Changing a minibinder against an Actinomycetota DUF5615 protein

The target was a DUF5615 domain-containing protein from Actinomycetota.

Target sequence: MKLALDHHYSRRIAEQLRELGHDVVAAVEVGWETMEDTDVLDRCRDEGRALLTNNVADFALIARRWQESGQEHLGIVFTSDSSMPRTMDTIGRYVEVLDDLMSQYPGRLAFAGRVHWLNG

Starting binder sequence: SFRVTPSLRKDLKKNLKKIDKIKHKVSKEELNRFVQDAAHSIAKKHGQEAMALFLPLAADVIGAN

Backbone model:
Amino acid sequence: MKLALDHHYSRRIAEQLRELGHDVVAAVEVGWETMEDTDVLDRCRDEGRALLTNNVADFALIARRWQESGQEHLGIVFTSDSSMPRTMDTIGRYVEVLDDLMSQYPGRLAFAGRVHWLNG
Amino acid sequence: SFRVTPSLRKDLKKNLKKIDKIKHKVSKEELNRFVQDAAHSIAKKHGQEAMALFLPLAADVIGAN
Repeated sequence: MKLALDHHYSRRIAEQLRELGHDVVAAVEVGWETMEDTDVLDRCRDEGRALLTNNVADFALIARRWQESGQEHLGIVFTSDSSMPRTMDTIGRYVEVLDDLMSQYPGRLAFAGRVHWLNG
Repeated sequence: SFRVTPSLRKDLKKNLKKIDKIKHKVSKEELNRFVQDAAHSIAKKHGQEAMALFLPLAADVIGAN
């Protein structure tokens, strides 16, 4: 899979995943941090990317709208701050968990139309 | 195959009722925190398919006015 991290995640996660051979961008690296959520998901689809986000309520609503209109995203991976804190000390944990996930599902369409809960 | 057990149905109803009660009474950030924590609990207790069922139902409740 190809992955985009929303603007809440450190660019260092994306950098380290790229060093491991994965196709990952962080929103803060590509200027997406000021985009509306619907535009972010649309851009991810156009670029062949799943989206990593902790904004569960907003993206659940957007995904529901897409399902109702017959549009399909390429996957949304959700995190909880209580289970996967976003600090300097957890960058390595994010890299480890996402490396494992992306290695299990190398296909571009592996999560098409699906949501996945990321547990540490 | 995936099935909705009585335990899952109870947890879904409880969380969806709570979302409906609070959706206009809390900030957007507080609502997201609740949905985040509910989805995490459902995924941990009942698995990914249960969480994937919960989220569209939660979205329907949040979007209903």

Every structure and binding effect described here was computed, and none was measured.

The first design, bearing N32E/R33H/L55R, was predicted to stick to the target far worse than the starting binder, which remained the running best. Binder N32 had hydrogen bonded to the target backbone at N54, V56 and A57, R33 had grazed target D81 and S82, and L55 had rested against target V56, A60 and F78. The variant could not be placed reliably. Putting charges at a backbone-binding site and on a nonpolar patch was plausibly costly, but no single change could be blamed.

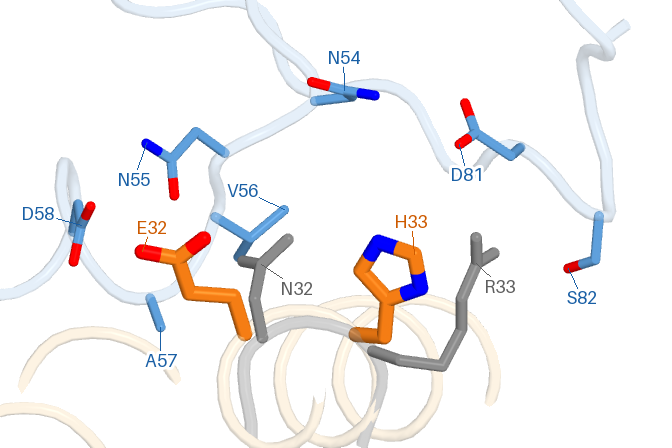
N32E and R33H, overlaid on the earlier design's pose near target N54 to D58, D81 and S82, with old side chains gray, new ones orange and target residues blue. Each close-up shows one of several predicted models, with close polar atoms joined by dashes; a bond that most other predictions lack is treated as absent in the text.

A59G was flagged as probably much looser than the running best. Binder A59 had nestled against target A60, L61 and R64, whereas glycine only brushed A60 and L61. The alanine methyl group probably filled useful space, and glycine may also have weakened helix 3.

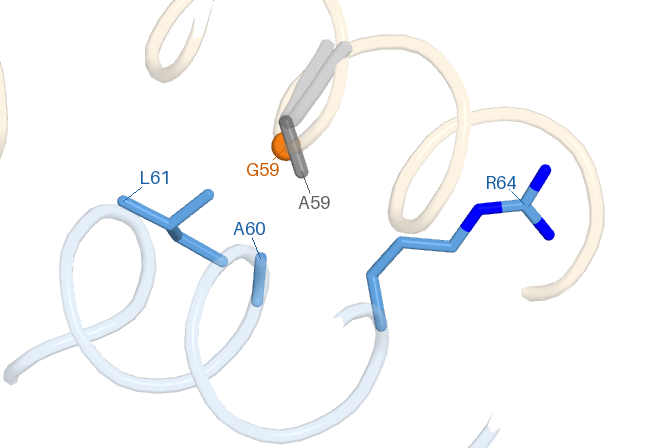
A59G beside target A60, L61 and R64.

The binder bearing N32D underperformed the running best in the predictions. Aspartate kept the hydrogen bond to the backbone of target A57 but lost those to N54 and V56. Asparagine can both donate and accept hydrogen bonds, while the similarly shaped aspartate only accepts, so this stretch of target backbone seemed to need the amide.

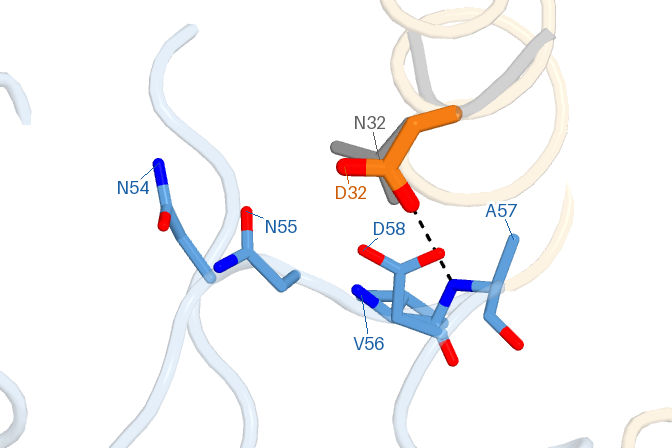
N32D beside target N54 to D58.

With A39G, engagement with the target likely intensified, and this design became the running best. Binder A39, in helix 2, had leaned on target W117, which glycine hardly reached. Binder H40 also lost its hydrogen bond to W117, and L55 lost touch with target V56 and A60. These losses did not explain the gain, though removing the methyl group may have given the large tryptophan ring room to settle.

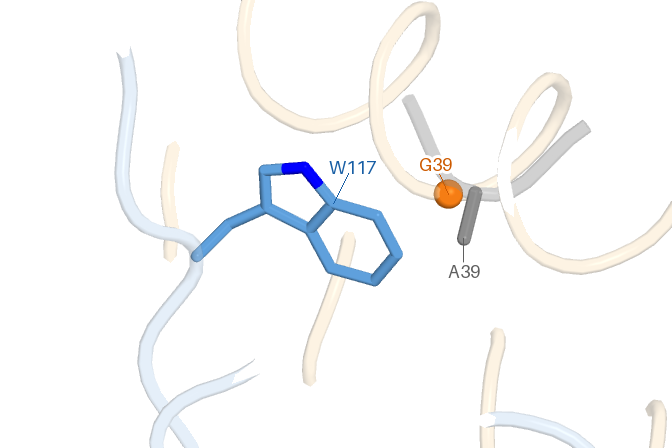
A39G beside target W117.

M51T likely favored complex formation, and it joined A39G in the running best. Binder M51, in helix 3, had spanned target V115, H116 and W117, while threonine touched only W117. Meanwhile binder L55 gained contact with target A60 and V115, and P56 with target R64. The benefit may have come from how the rest of the helix settled.

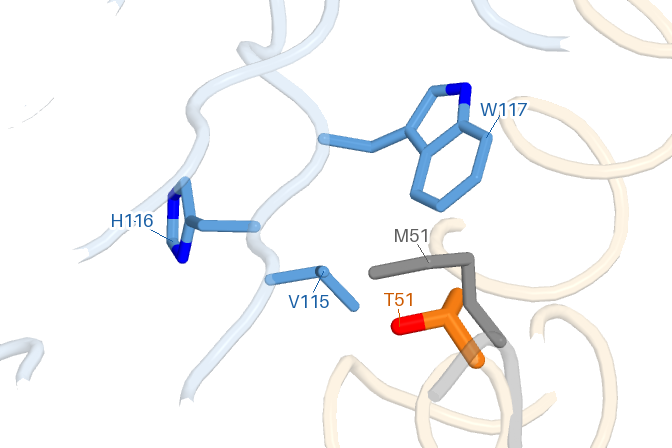
M51T beside target V115, H116 and W117.

The binder bearing G39M/H40W/L55V was predicted to hold the target far less well than the running best. Methionine reached target V56, F78 and W117. Tryptophan lay against target S82, S83 and W117 without histidine's hydrogen bond to S83, and valine lost leucine's contact with W117. The added bulk may have crowded helix 2, although the design did not separate the changes.

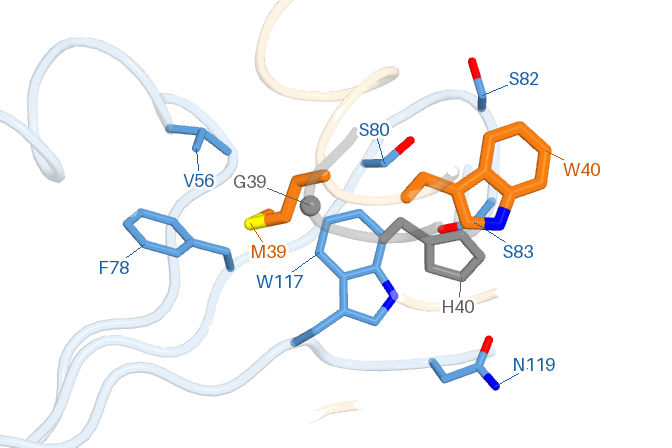
H40W and G39M among target V56, F78, S80, S82, S83 and W117.

K13E came out as probably indistinguishable from the running best and was not kept. Neither lysine nor glutamate at this helix 1 position made lasting contact with the target, which probably explained why reversing the charge mattered so little.

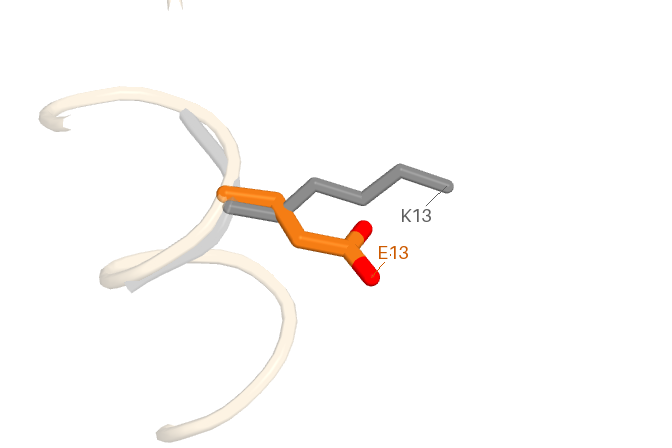
K13E, with no target residue near enough to draw.

The binder bearing H40D was computed to perform like the running best, which stayed in place. Histidine had touched target S80 and hydrogen bonded to S83, and aspartate hydrogen bonded to S80, S83 and W117. However, binder D37 lost its bond to target S80, and N32 and L55 lost some packing, so the gains and losses may have cancelled.

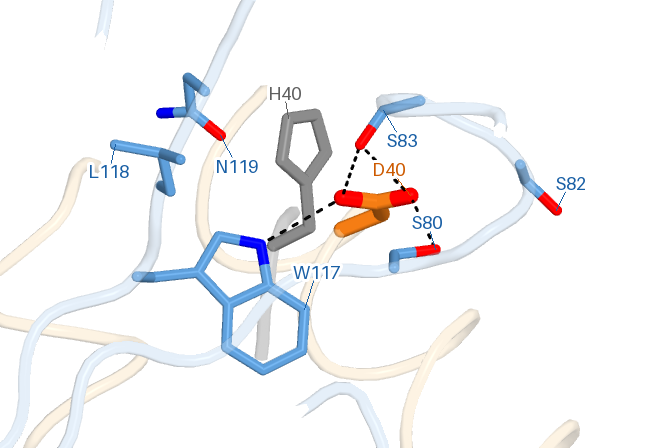
H40D near target S80, S82, S83 and W117.

With N32L/Q36H/D60E, engagement likely faded sharply relative to the running best, and no dependable bound arrangement emerged. Binder N32 had gripped the target backbone around V56, Q36 had hydrogen bonded to the backbone of target N54 and D81, and D60 had formed a salt bridge with target R64. Because glutamate preserved the charge, losing the amides seemed the likelier cause, in keeping with N32D.

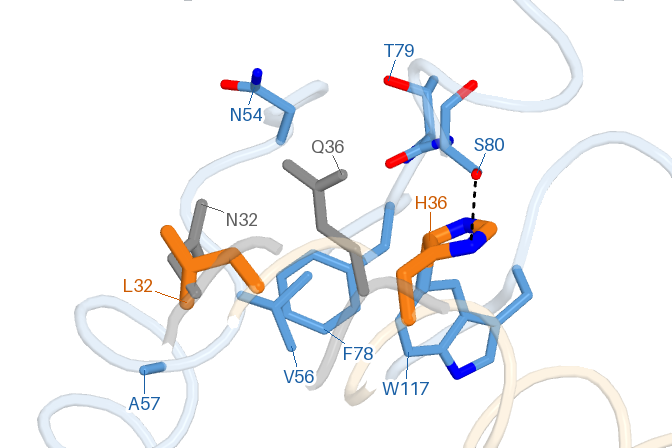
Q36H and N32L near target N54, V56, A57, F78, S80 and W117.

D37H/A43Y/Q48S likely disfavored complex formation by a wide margin. Tyrosine kept alanine's contact with target W117 and also reached N119, but the other new side chains had no stable partners. Gone were the hydrogen bonds from binder D37 to target S80 and S82, along with Q48's packing against target H116 and W117 and its bond to the W117 backbone. A larger aromatic surface apparently could not make up for them.

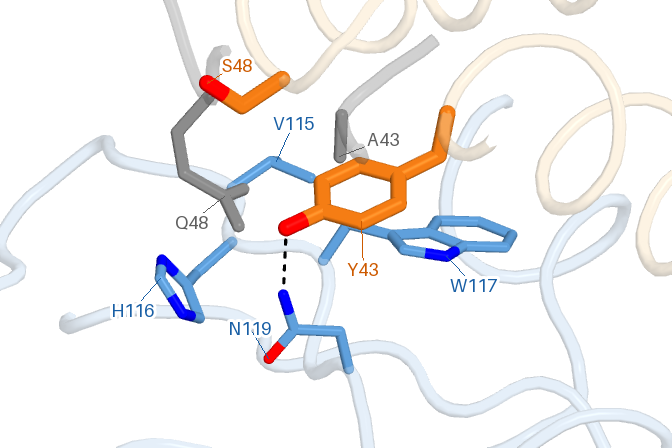
A43Y and Q48S near target V115, H116, W117 and N119.

The binder bearing Q48E was expected to stick far worse than the running best. Glutamate kept the hydrogen bond to the backbone of target W117 and added one to H116, but it no longer lay against W117. These modest shifts did not fully explain so large a drop. One possibility was that a charged group cost more to pull out of water than the neutral amide.

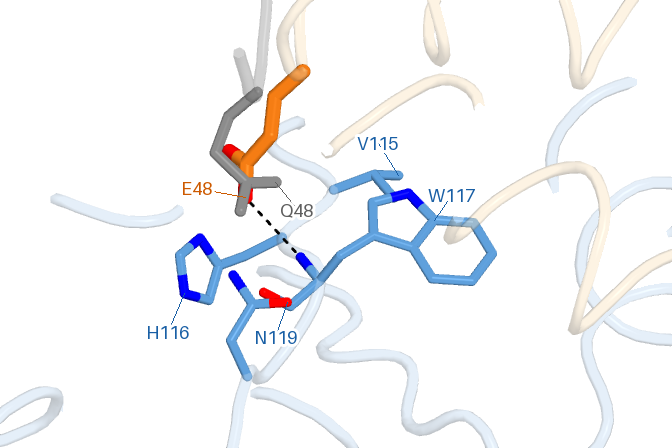
Q48E near target V115, H116, W117 and N119.

T51F was flagged as probably no tighter or looser than the running best, so threonine stayed. Where threonine had met only target W117, phenylalanine also reached F78, V115 and H116, while binder D37 lost its bond to target S80. The site accepted a large ring in this design, but wider contact brought no predicted gain.

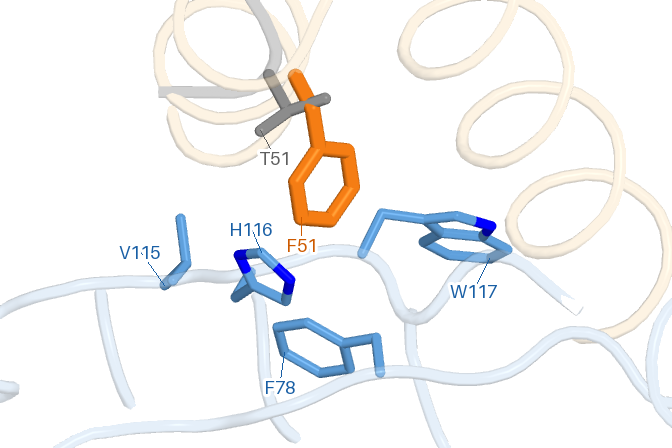
T51F beside target F78, V115, H116 and W117.

In the predictions, the binder bearing D37R/D60P/I62V fell far short of the running best. Arginine only skimmed target S80 and S82, to which aspartate had hydrogen bonded. Proline touched target R64 but gave up the salt bridge, and valine kept target A57 while losing isoleucine's reach to L61. Proline may also have distorted helix 3, and any of these effects could have contributed.

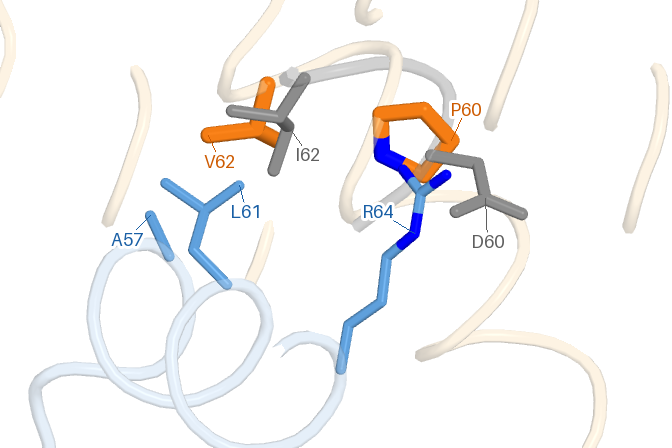
I62V and D60P near target A57, L61 and R64.

The H40D/A52K/P56M variant's engagement with the target likely strengthened, and all three changes entered the running best. Aspartate, like histidine, touched target S80 and hydrogen bonded to S83. Binder position 52 still only grazed target V115, and methionine took over proline's contact with target R64. Elsewhere, binder R33 gained a hydrogen bond to target S82. Since H40D alone had been neutral, the gain seemed to need one or both of its companions. Replacing a proline might have steadied helix 3, but this was not tested separately.

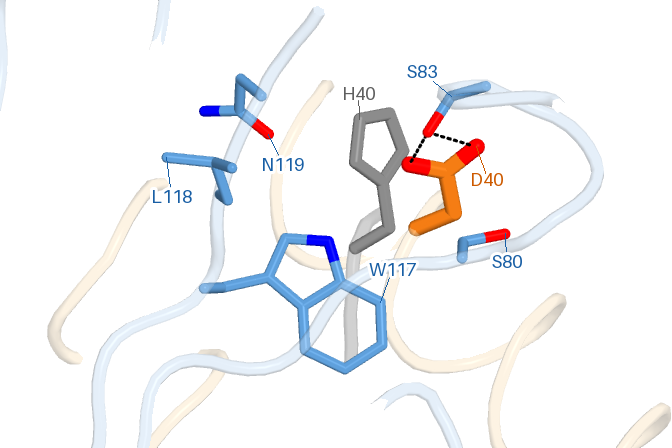
H40D near target S80, S83 and W117.

T51F, made in this new running best, likely disfavored complex formation. The ring added target F78 to threonine's contact with W117 but did not reach V115 or H116, and binder L55 shifted off W117 toward target A60 and V115. A previously neutral change had become unfavorable, perhaps because the altered helix 3 held the ring differently.

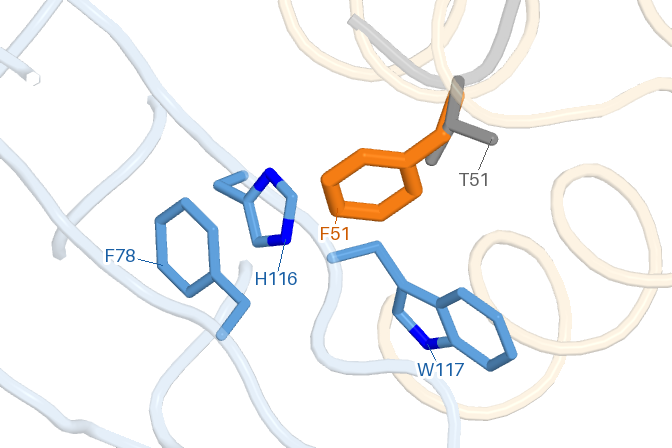
T51F beside target F78, H116 and W117.

The binder bearing D40H/A43V/T51S was modelled as sticking much less well than the running best. Histidine lay against target S80, S83 and W117 without aspartate's hydrogen bond to S83. Valine extended alanine's contact with target W117 to G120, and serine added a hydrogen bond to W117. Binder M56 and I62 lost their respective contacts with target R64 and A57, suggesting that local gains came at the expense of the wider fit.

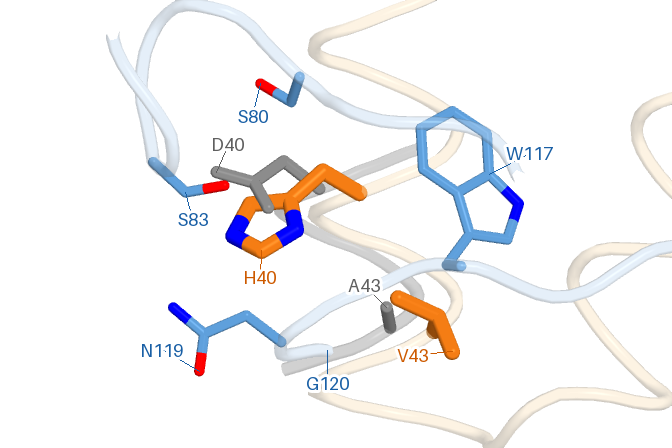
D40H and A43V near target S80, S83, W117, N119 and G120.

G39P registered as probably far looser than the running best. Proline pressed against target W117, which glycine had scarcely touched, and binder M56 and I62 again parted from target R64 and A57. As with alanine, filling this space appeared unhelpful. Proline also lacks the backbone hydrogen bond donor that a helix uses, so it may have strained helix 2.

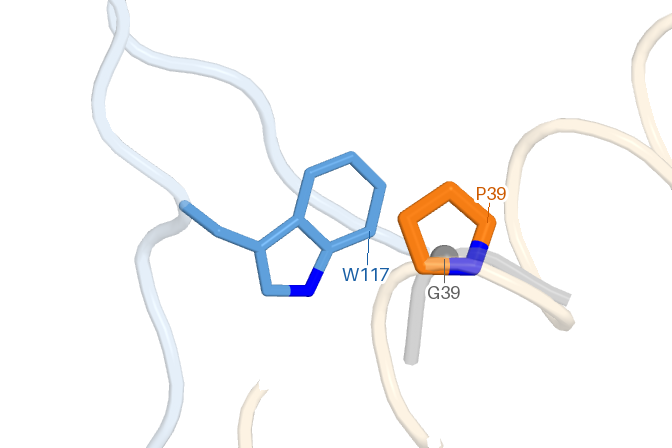
G39P beside target W117.

The binder bearing D40H alone was predicted to underperform the running best by a large margin. Histidine touched target S80, S83 and W117 but lost the hydrogen bond to S83, and binder R33, M56 and I62 lost contacts too. This change could therefore have accounted for the result of D40H/A43V/T51S. Aspartate and histidine had once been interchangeable here, but with K52 and M56 in the binder, aspartate was strongly preferred.

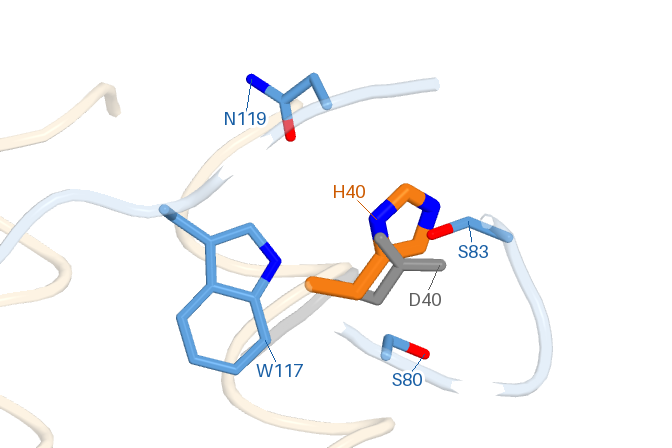
D40H near target S80, S83, W117 and N119.

The best design overall carried A39G/H40D/M51T/A52K/P56M. It was predicted to bind far better than the starting binder, with a confidently modelled interface.

Final binder sequence: SFRVTPSLRKDLKKNLKKIDKIKHKVSKEELNRFVQDAGDSIAKKHGQEATKLFLMLAADVIGAN

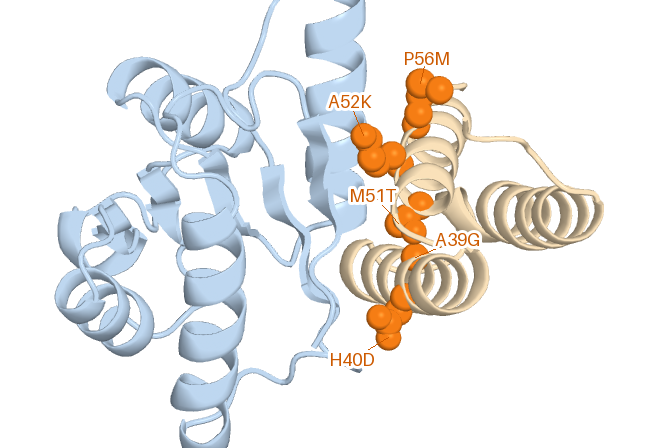
The whole final complex, with the target pale blue, the binder pale orange and the side chains that differ from the start as orange spheres.

On binder helix 2, the predictions favored polar side chains matched to the target's backbone and serines. The amides of N32 and Q36 bonded to the target backbone at N54, V56, A57 and D81, though only N32 was tested alone. Binder R33, D37 and D40 bonded to target S82 or S83, and K28 paired with target D58. Glycine was favored at binder position 39, apparently leaving room for target W117, which binder A43, Q48, T51 and L55 surrounded.

On helix 3, the predictions favored neutral glutamine at 48, threonine at 51 and alanine at 59. The best design also had nonpolar L55, M56 and I62 against target F78, R64 and A57, respectively, and acidic D60 paired with target R64, although these positions were changed only in combinations. The predictions argued against acids at binder positions 32 and 48, filling the space at 39, glycine at 59, and new prolines within the helices. Once K52 and M56 were present, they also disfavored histidine at 40 and phenylalanine at 51, even though both touched more of the target.